Mutating a minibinder against a bacterial ribosome recycling factor domain

A tryptophan on a loop, with two tyrosines elsewhere in the same patch, was the landmark of this site on a bacterial ribosome recycling factor domain-containing protein. The binder was an 83-residue helical miniprotein. Every structure and binding outcome here was computed, and none was measured.

Target sequence: MESTIESLKRDLSTIHAGRVSPSMLDNVKVDYYGNPSPINQVANISTPEPQLLAISPWEKKMIKEIERSLQAANLGFSISNDGNIIRAVTPPFTEKRDVKIM

Starting binder: SKLMRFRRAARVMINALRKAIENGDDDVDEIYEHPLDALENARDIIKRQPDDDDDDEDALVDRAYRKAKRELESLYRRWRAAQ

Folding the sequences together gives this model.
């Protein structure tokens, strides 16, 4: 029981309370007309769901640069871009379902 | 807050124009027109925030928008007059 409790404590200490926050993106910089700018200053960042960050650029033409910057930051989010909004999702329960052919 | 999020967006847009003017960049016209539209979009998106129903803060955002728009226009006019 003690080794299980120690493993659980370590897992909990690495988990971000189970809810995403816009502050997770505080260190992401986006090139805005040659000026490195914090992502929260070039886009609206919201949390419509507990595991979802929605990034809506003030300027639609910036969406690809913002996506590139988010992917380069490699924060462990699944990034998708529909042309208007970028969605950064923490993965759900990770399961190895696709490796059964062996 | 809504007001602080809007002010941060406006600052980035105004600074980009100011730096382009200082550096003598040849895309000052583009930096003026596109961020001007983005400023309006930022105002509208921020006022529509799902967790904010405060009409008083929406009015503050509208005033900040007009102030930021005037600043962009003033920088651009002065640049144009110097060309």
């Amino acid at each position: 029981m003690e080794s299980t409790i120690e493993s659980l404590k370590r897992d909990l200490s690495t988990i971000h309370a189970g809810r995403v926050s816009p502050s997770m993106l505080d260190n992401v910089k986006v090139d805005y007309y040659g000026n490195p700018s914090p992502i929260n200053q070039v886009a609206n960042i919201s949390t419509p769901e507990p595991q979802l960050l929605a990034i809506s650029p003030w300027e639609k033409k910036m969406i690809k640069e913002i996506e590139r910057s988010l992917q380069a930051a490699n924060l462990g989010f699944s990034i998708s871009n529909d042309g208007n909004i970028i969605r950064a999702v923490t993965p759900p329960f990770t399961e190895k379902r696709d490796v059964k052919i062996m | 807050s809504k007001l602080m999020r809007f002010r941060r967006a406006a600052r980035v847009m105004i600074n980009a124009l100011r730096k382009a003017i200082e550096n003598g960049d040849d895309d000052v016209d583009e930096i003026y027109e596109h961020p001007l539209d983005a400023l309006e979009n930022a105002r509208d998106i921020i006022k529509r925030q799902p967790d904010d129903d405060d009409d008083d803060e929406d009015a503050l955002v509208d005033r900040a928008y007009r102030k930021a728009k005037r600043e962009l226009e003033s920088l651009y006019r002065r640049w144009r007059a110097a060309q």

At the start, binder Ala9 and Met13 on helix 1 and Ala38, Ala42, Ile45 and Ile46 on helix 2 surrounded target Trp58, while binder Asn41 hydrogen-bonded to its backbone. Helix 1 also covered target Tyr32, and helix 2 reached Tyr33 and Lys61. Each trial mutated the incumbent, meaning the best design so far.

Trial 1. Once alanine 38 to isoleucine and glutamine 49 to phenylalanine were introduced, predicted binding became much weaker. Binder Ala38 had rested against target Trp58 and Glu59, while Gln49, on a loop, had grazed target Asn44. No reliable complex emerged, so crowding by the branched isoleucine was only a plausible explanation.

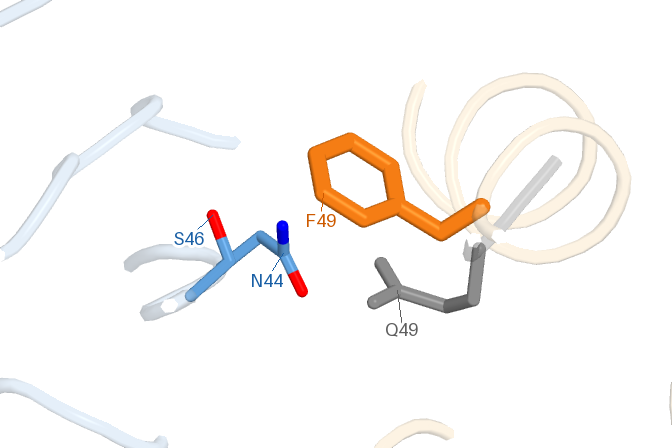
Glutamine 49 to phenylalanine near target Asn44 and Ser46, overlaid on the incumbent's pose, with the old side chain gray, the new one orange and target residues blue. The close-ups each come from a single predicted structure, whose polar contacts are dashed; a bond that most other predictions lack is treated as absent in the text.

Trial 2. Arginine 8 to tyrosine, isoleucine 31 to leucine and alanine 42 to histidine left a far weaker predicted binder. The original residues had touched target Gln41, Tyr33 and Trp58, respectively. The variant could not be placed with confidence; perhaps a histidine ring was too large for alanine's spot beside the tryptophan.

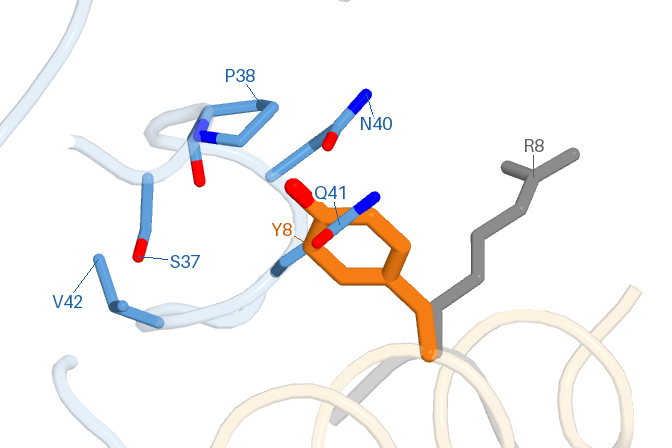
Arginine 8 to tyrosine, overlaid on the incumbent's pose near target Ser37, Asn40 and Gln41.

Trial 3. With arginine 8 to alanine, proline 35 to tyrosine and alanine 38 to histidine, computed affinity fell sharply relative to the incumbent. Two bulky rings replaced compact residues that had lain against target Tyr33, Trp58 and Glu59. They may have held the surfaces apart, though the binding geometry was too uncertain to tell.

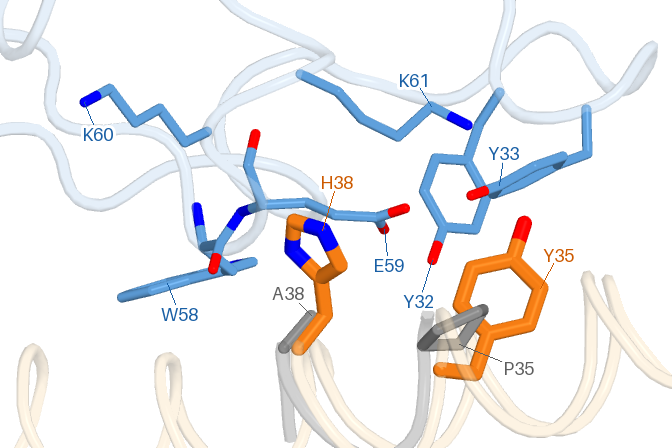
Alanine 38 to histidine and proline 35 to tyrosine, overlaid on the incumbent's pose by target Tyr33, Trp58 and Glu59.

Trial 4. Isoleucine 31 to methionine, alanine 38 to valine and alanine 42 to tryptophan, set against the incumbent, gave the incumbent a large predicted advantage. Both alanines beside target Trp58 grew, and the side chain facing Tyr33 became more flexible. No dependable pose resulted, suggesting that extra hydrophobic bulk was no substitute for fit.

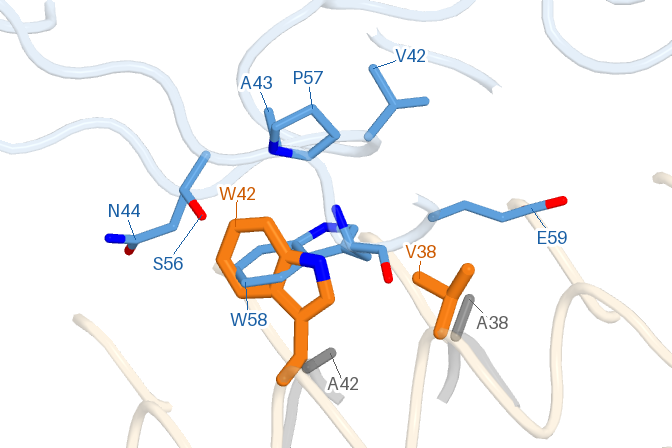
Alanine 42 to tryptophan and alanine 38 to valine, overlaid on the incumbent's pose around target Trp58 and Glu59.

Trial 5. Carrying alanine 38 to arginine, isoleucine 46 to leucine and glutamine 49 to histidine, the binder formed a much weaker predicted interaction. Arginine could in principle have paired with target Glu59, but the model found no convincing arrangement. Its length, or the reshaping of position 46 against target Trp58, may have been responsible.

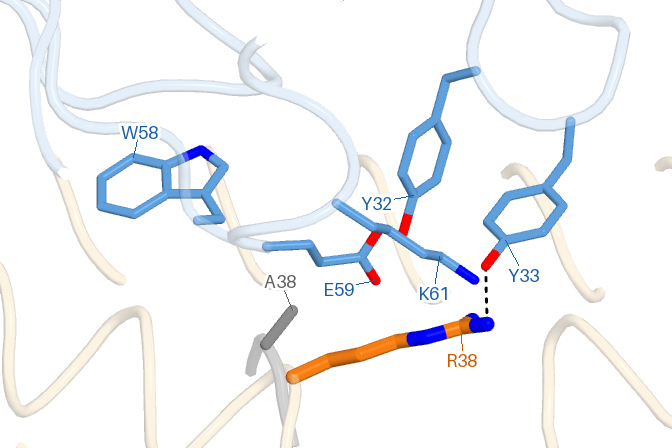
Alanine 38 to arginine, with target Trp58, Glu59 and Lys61.

Trial 6. Alanine 38 to glycine, alanine 42 to glutamate and glutamine 49 to glutamate yielded a binder expected to grip far less firmly. Again the docking was unresolved. Glycine removed a methyl group from beside target Trp58 and tends to loosen helices, while Glu42 put a charge where a nonpolar contact had been. Either could have hurt.

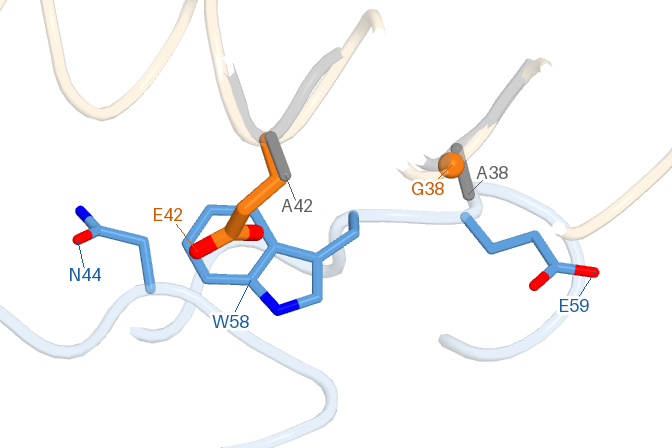
Alanine 38 to glycine and alanine 42 to glutamate, overlaid on the incumbent's pose near target Asn44, Trp58 and Glu59.

Trial 7. Once histidine 34 to asparagine was introduced, the binder became tighter in the prediction. The histidine, on helix 2, had simply leaned on target Lys61. Asparagine kept that contact, added one with Glu59, and hydrogen-bonded to Tyr33 and Lys61. Its short amide, both donor and acceptor, apparently suited this polar edge. The variant became the incumbent.

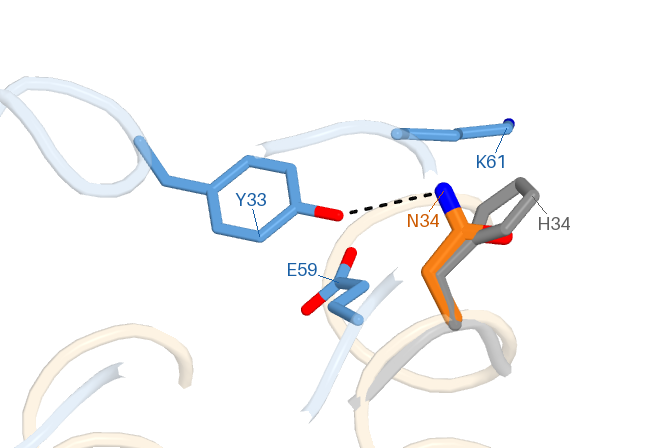
Histidine 34 to asparagine among target Tyr33, Glu59 and Lys61.

Trial 8. Arginine 8 to glycine with isoleucine 45 to methionine left an about equally good predicted binder. Binder Gly8 retained only a trace of arginine's contact with target Gln41, and Met45 kept Trp58 but lost Asn44. Either those contacts mattered little or the two effects cancelled. Neither mutation was kept.

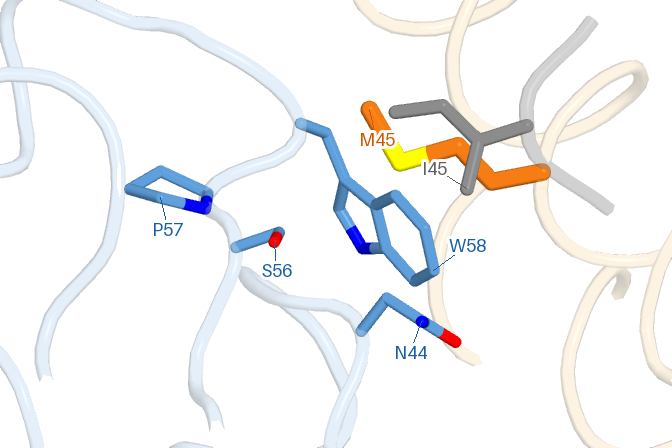
Isoleucine 45 to methionine beside target Asn44, Pro57 and Trp58.

Trial 9. With proline 35 to valine, isoleucine 46 to valine and glutamine 49 to asparagine, modelled affinity rose above the incumbent's. Binder Val35 only brushed target Tyr32, Tyr33 and Glu59, Val46 still met Trp58, and Asn49 made no lasting contact. Binder Met13 also lost target Tyr32. These contacts did not explain the gain, though removing a proline may have relaxed helix 2. All three mutations were carried forward.

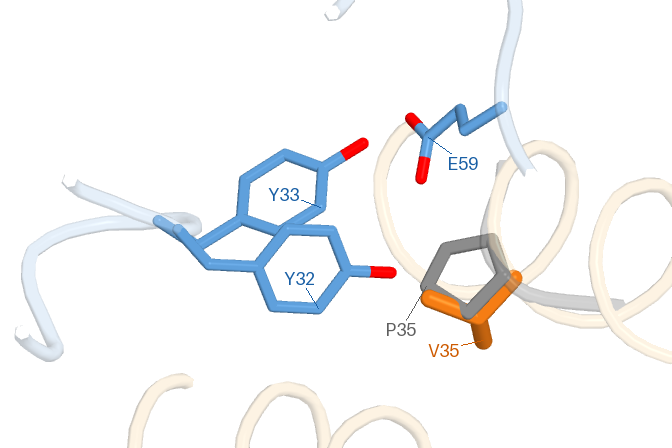
Proline 35 to valine near target Tyr32, Tyr33 and Glu59.

Trial 10. Comparing arginine 5 to lysine, valine 12 to aspartate and valine 46 to asparagine with the incumbent, the prediction heavily favored the incumbent. Binder Val12 had sat on target Tyr32 and Gln41, and Val46 on Trp58. No trustworthy pose remained. Burying polar groups against those rings seemed a likelier cost than the conservative change at position 5.

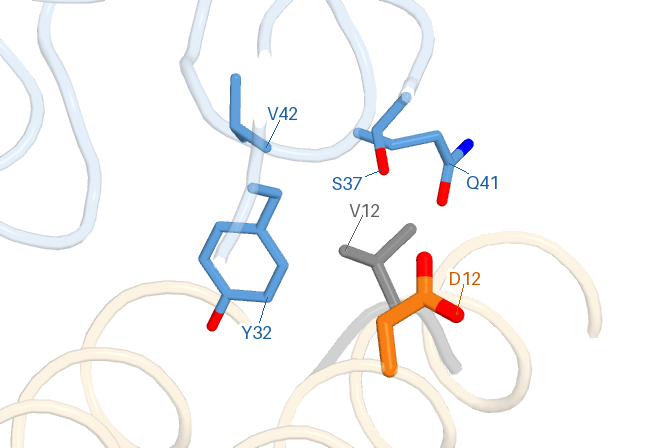
Valine 12 to aspartate, with target Tyr32, Ser37, Gln41 and Val42.

Trial 11. Carrying lysine 19 to histidine, isoleucine 31 to alanine and asparagine 34 to glutamine, the binder made a far weaker modelled interaction. Its placement became uncertain. Alanine offered less surface to target Tyr33, and glutamine's extra carbon may have pushed the amide out of position for Tyr33 and Lys61.

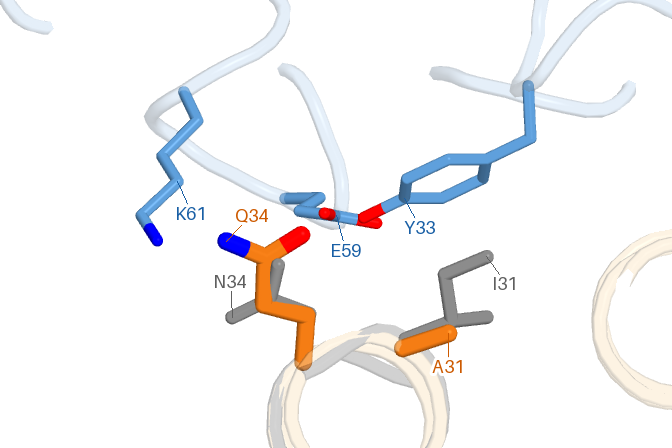
Asparagine 34 to glutamine and isoleucine 31 to alanine, overlaid on the incumbent's pose by target Tyr33, Glu59 and Lys61.

Trial 12. Alanine 16 to threonine plus isoleucine 31 to phenylalanine yielded a much looser predicted grip. Binder Thr16 still touched target Tyr32 and Tyr33, and Phe31 still touched Tyr33, but the binder shifted on the target. The larger side chains probably could not fit around the tyrosines without displacing it.

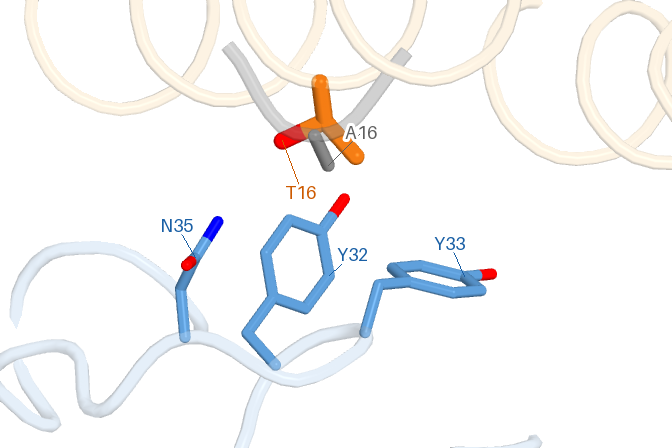
Alanine 16 to threonine next to target Tyr32, Tyr33 and Asn35.

Trial 13. Once alanine 9 to arginine and valine 46 to isoleucine were introduced, the binder was predicted to be far weaker. Binder Arg9 still touched target Trp58 and gained hydrogen bonds to the Asn40 backbone and, through its own backbone, to Gln41. Ile46, however, no longer held Trp58. Since it had done so in earlier designs, arginine may have pried the packing apart.

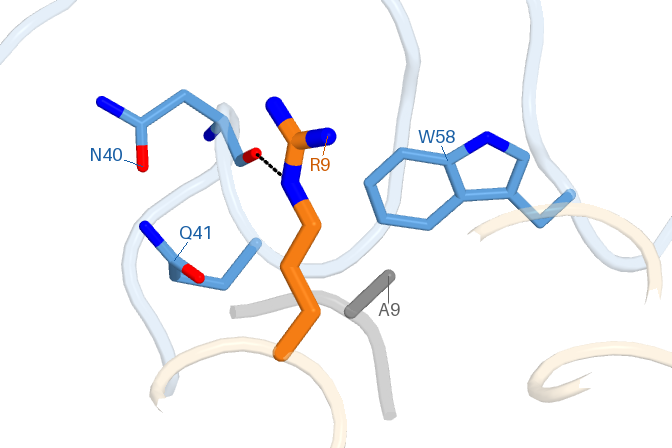
Alanine 9 to arginine among target Asn40, Gln41 and Trp58.

Trial 14. Lysine 19 to leucine left predicted binding about as good as before. The lysine, on helix 1, had only skimmed target Asn35, and leucine made no consistent contact. The position appeared peripheral, and the incumbent stayed.

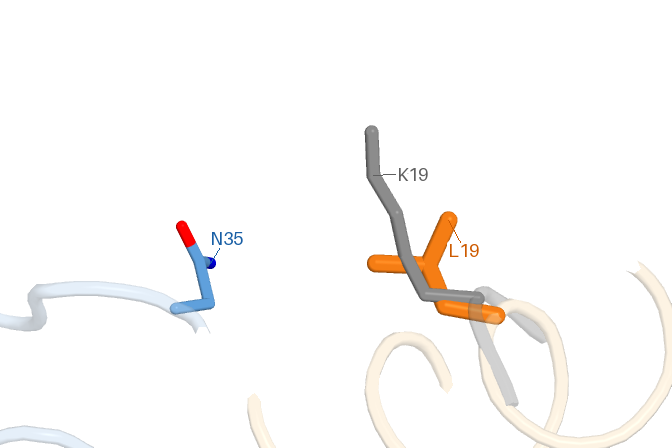
Lysine 19 to leucine near target Asn35.

Trial 15. With arginine 8 to glycine and glutamate 57 to alanine, computed affinity increased over the incumbent's. Binder Gly8 again just grazed target Gln41, and position 57, on helix 3, had no steady target contact before or after. Binder Met13 regained target Tyr32, hinting at an indirect adjustment of helix 1. Neither mutation could be credited alone, and both were kept.

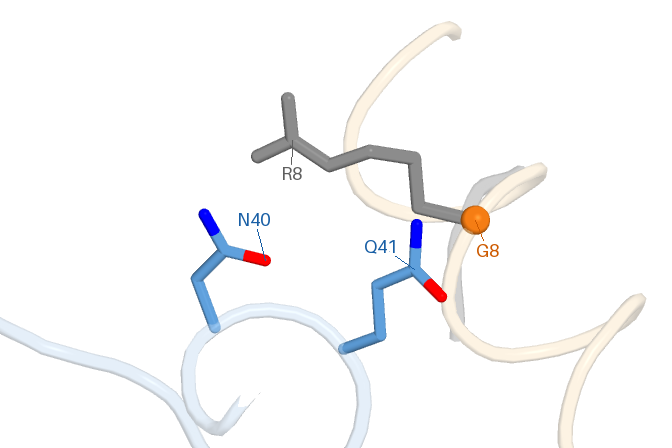
Arginine 8 to glycine beside target Asn40 and Gln41.

Trial 16. Isoleucine 31 to lysine, valine 35 to leucine and isoleucine 45 to methionine, weighed against the incumbent, left the incumbent far ahead in predicted binding. Binder Lys31 still touched target Tyr33, and Leu35 settled against both tyrosines. Met45 kept target Trp58 but lost Asn44, to which binder Asn49 now hydrogen-bonded. However, binder Asn34 lost its bond to Tyr33 and Ala38 left Trp58, losses that probably outweighed the gains.

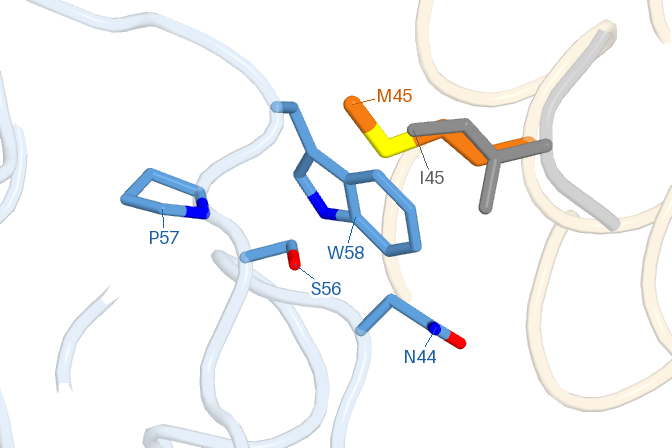
Isoleucine 45 to methionine, with target Asn44, Ser56, Pro57 and Trp58.

The best design was the one from trial 15, with a confidently modelled interface and far stronger predicted binding than the start. It carried Gly8, Asn34, Val35, Val46, Asn49 and Ala57.

Final binder: SKLMRFRGAARVMINALRKAIENGDDDVDEIYENVLDALENARDIVKRNPDDDDDDADALVDRAYRKAKRELESLYRRWRAAQ

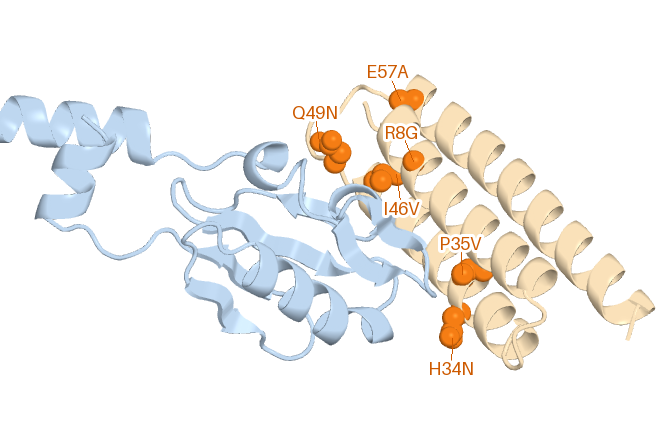
The final complex, with the target pale blue, the binder pale orange and side chains that differ from the start as orange spheres.

The predictions favored a close nonpolar fit around target Trp58: alanines at binder positions 9, 38 and 42, supported by Met13, Ile45 and Val46. Against target Tyr32 and Tyr33, they favored retaining binder Val12, Met13, Ala16 and Ile31. Polar groups belonged at the edges, where binder Asn34 hydrogen-bonded to Tyr33 and Lys61, Asn41 to the Trp58 backbone, and Arg5 to Asn44. Binder positions 8 and 19 tolerated change.

The modelled results argued against enlarging the interface alanines, putting charges against the aromatic rings, or replacing binder Ile31, although those mutations always came in groups and individual blame remained uncertain. The clearest isolated gain in predicted binding came from a short amide at binder position 34.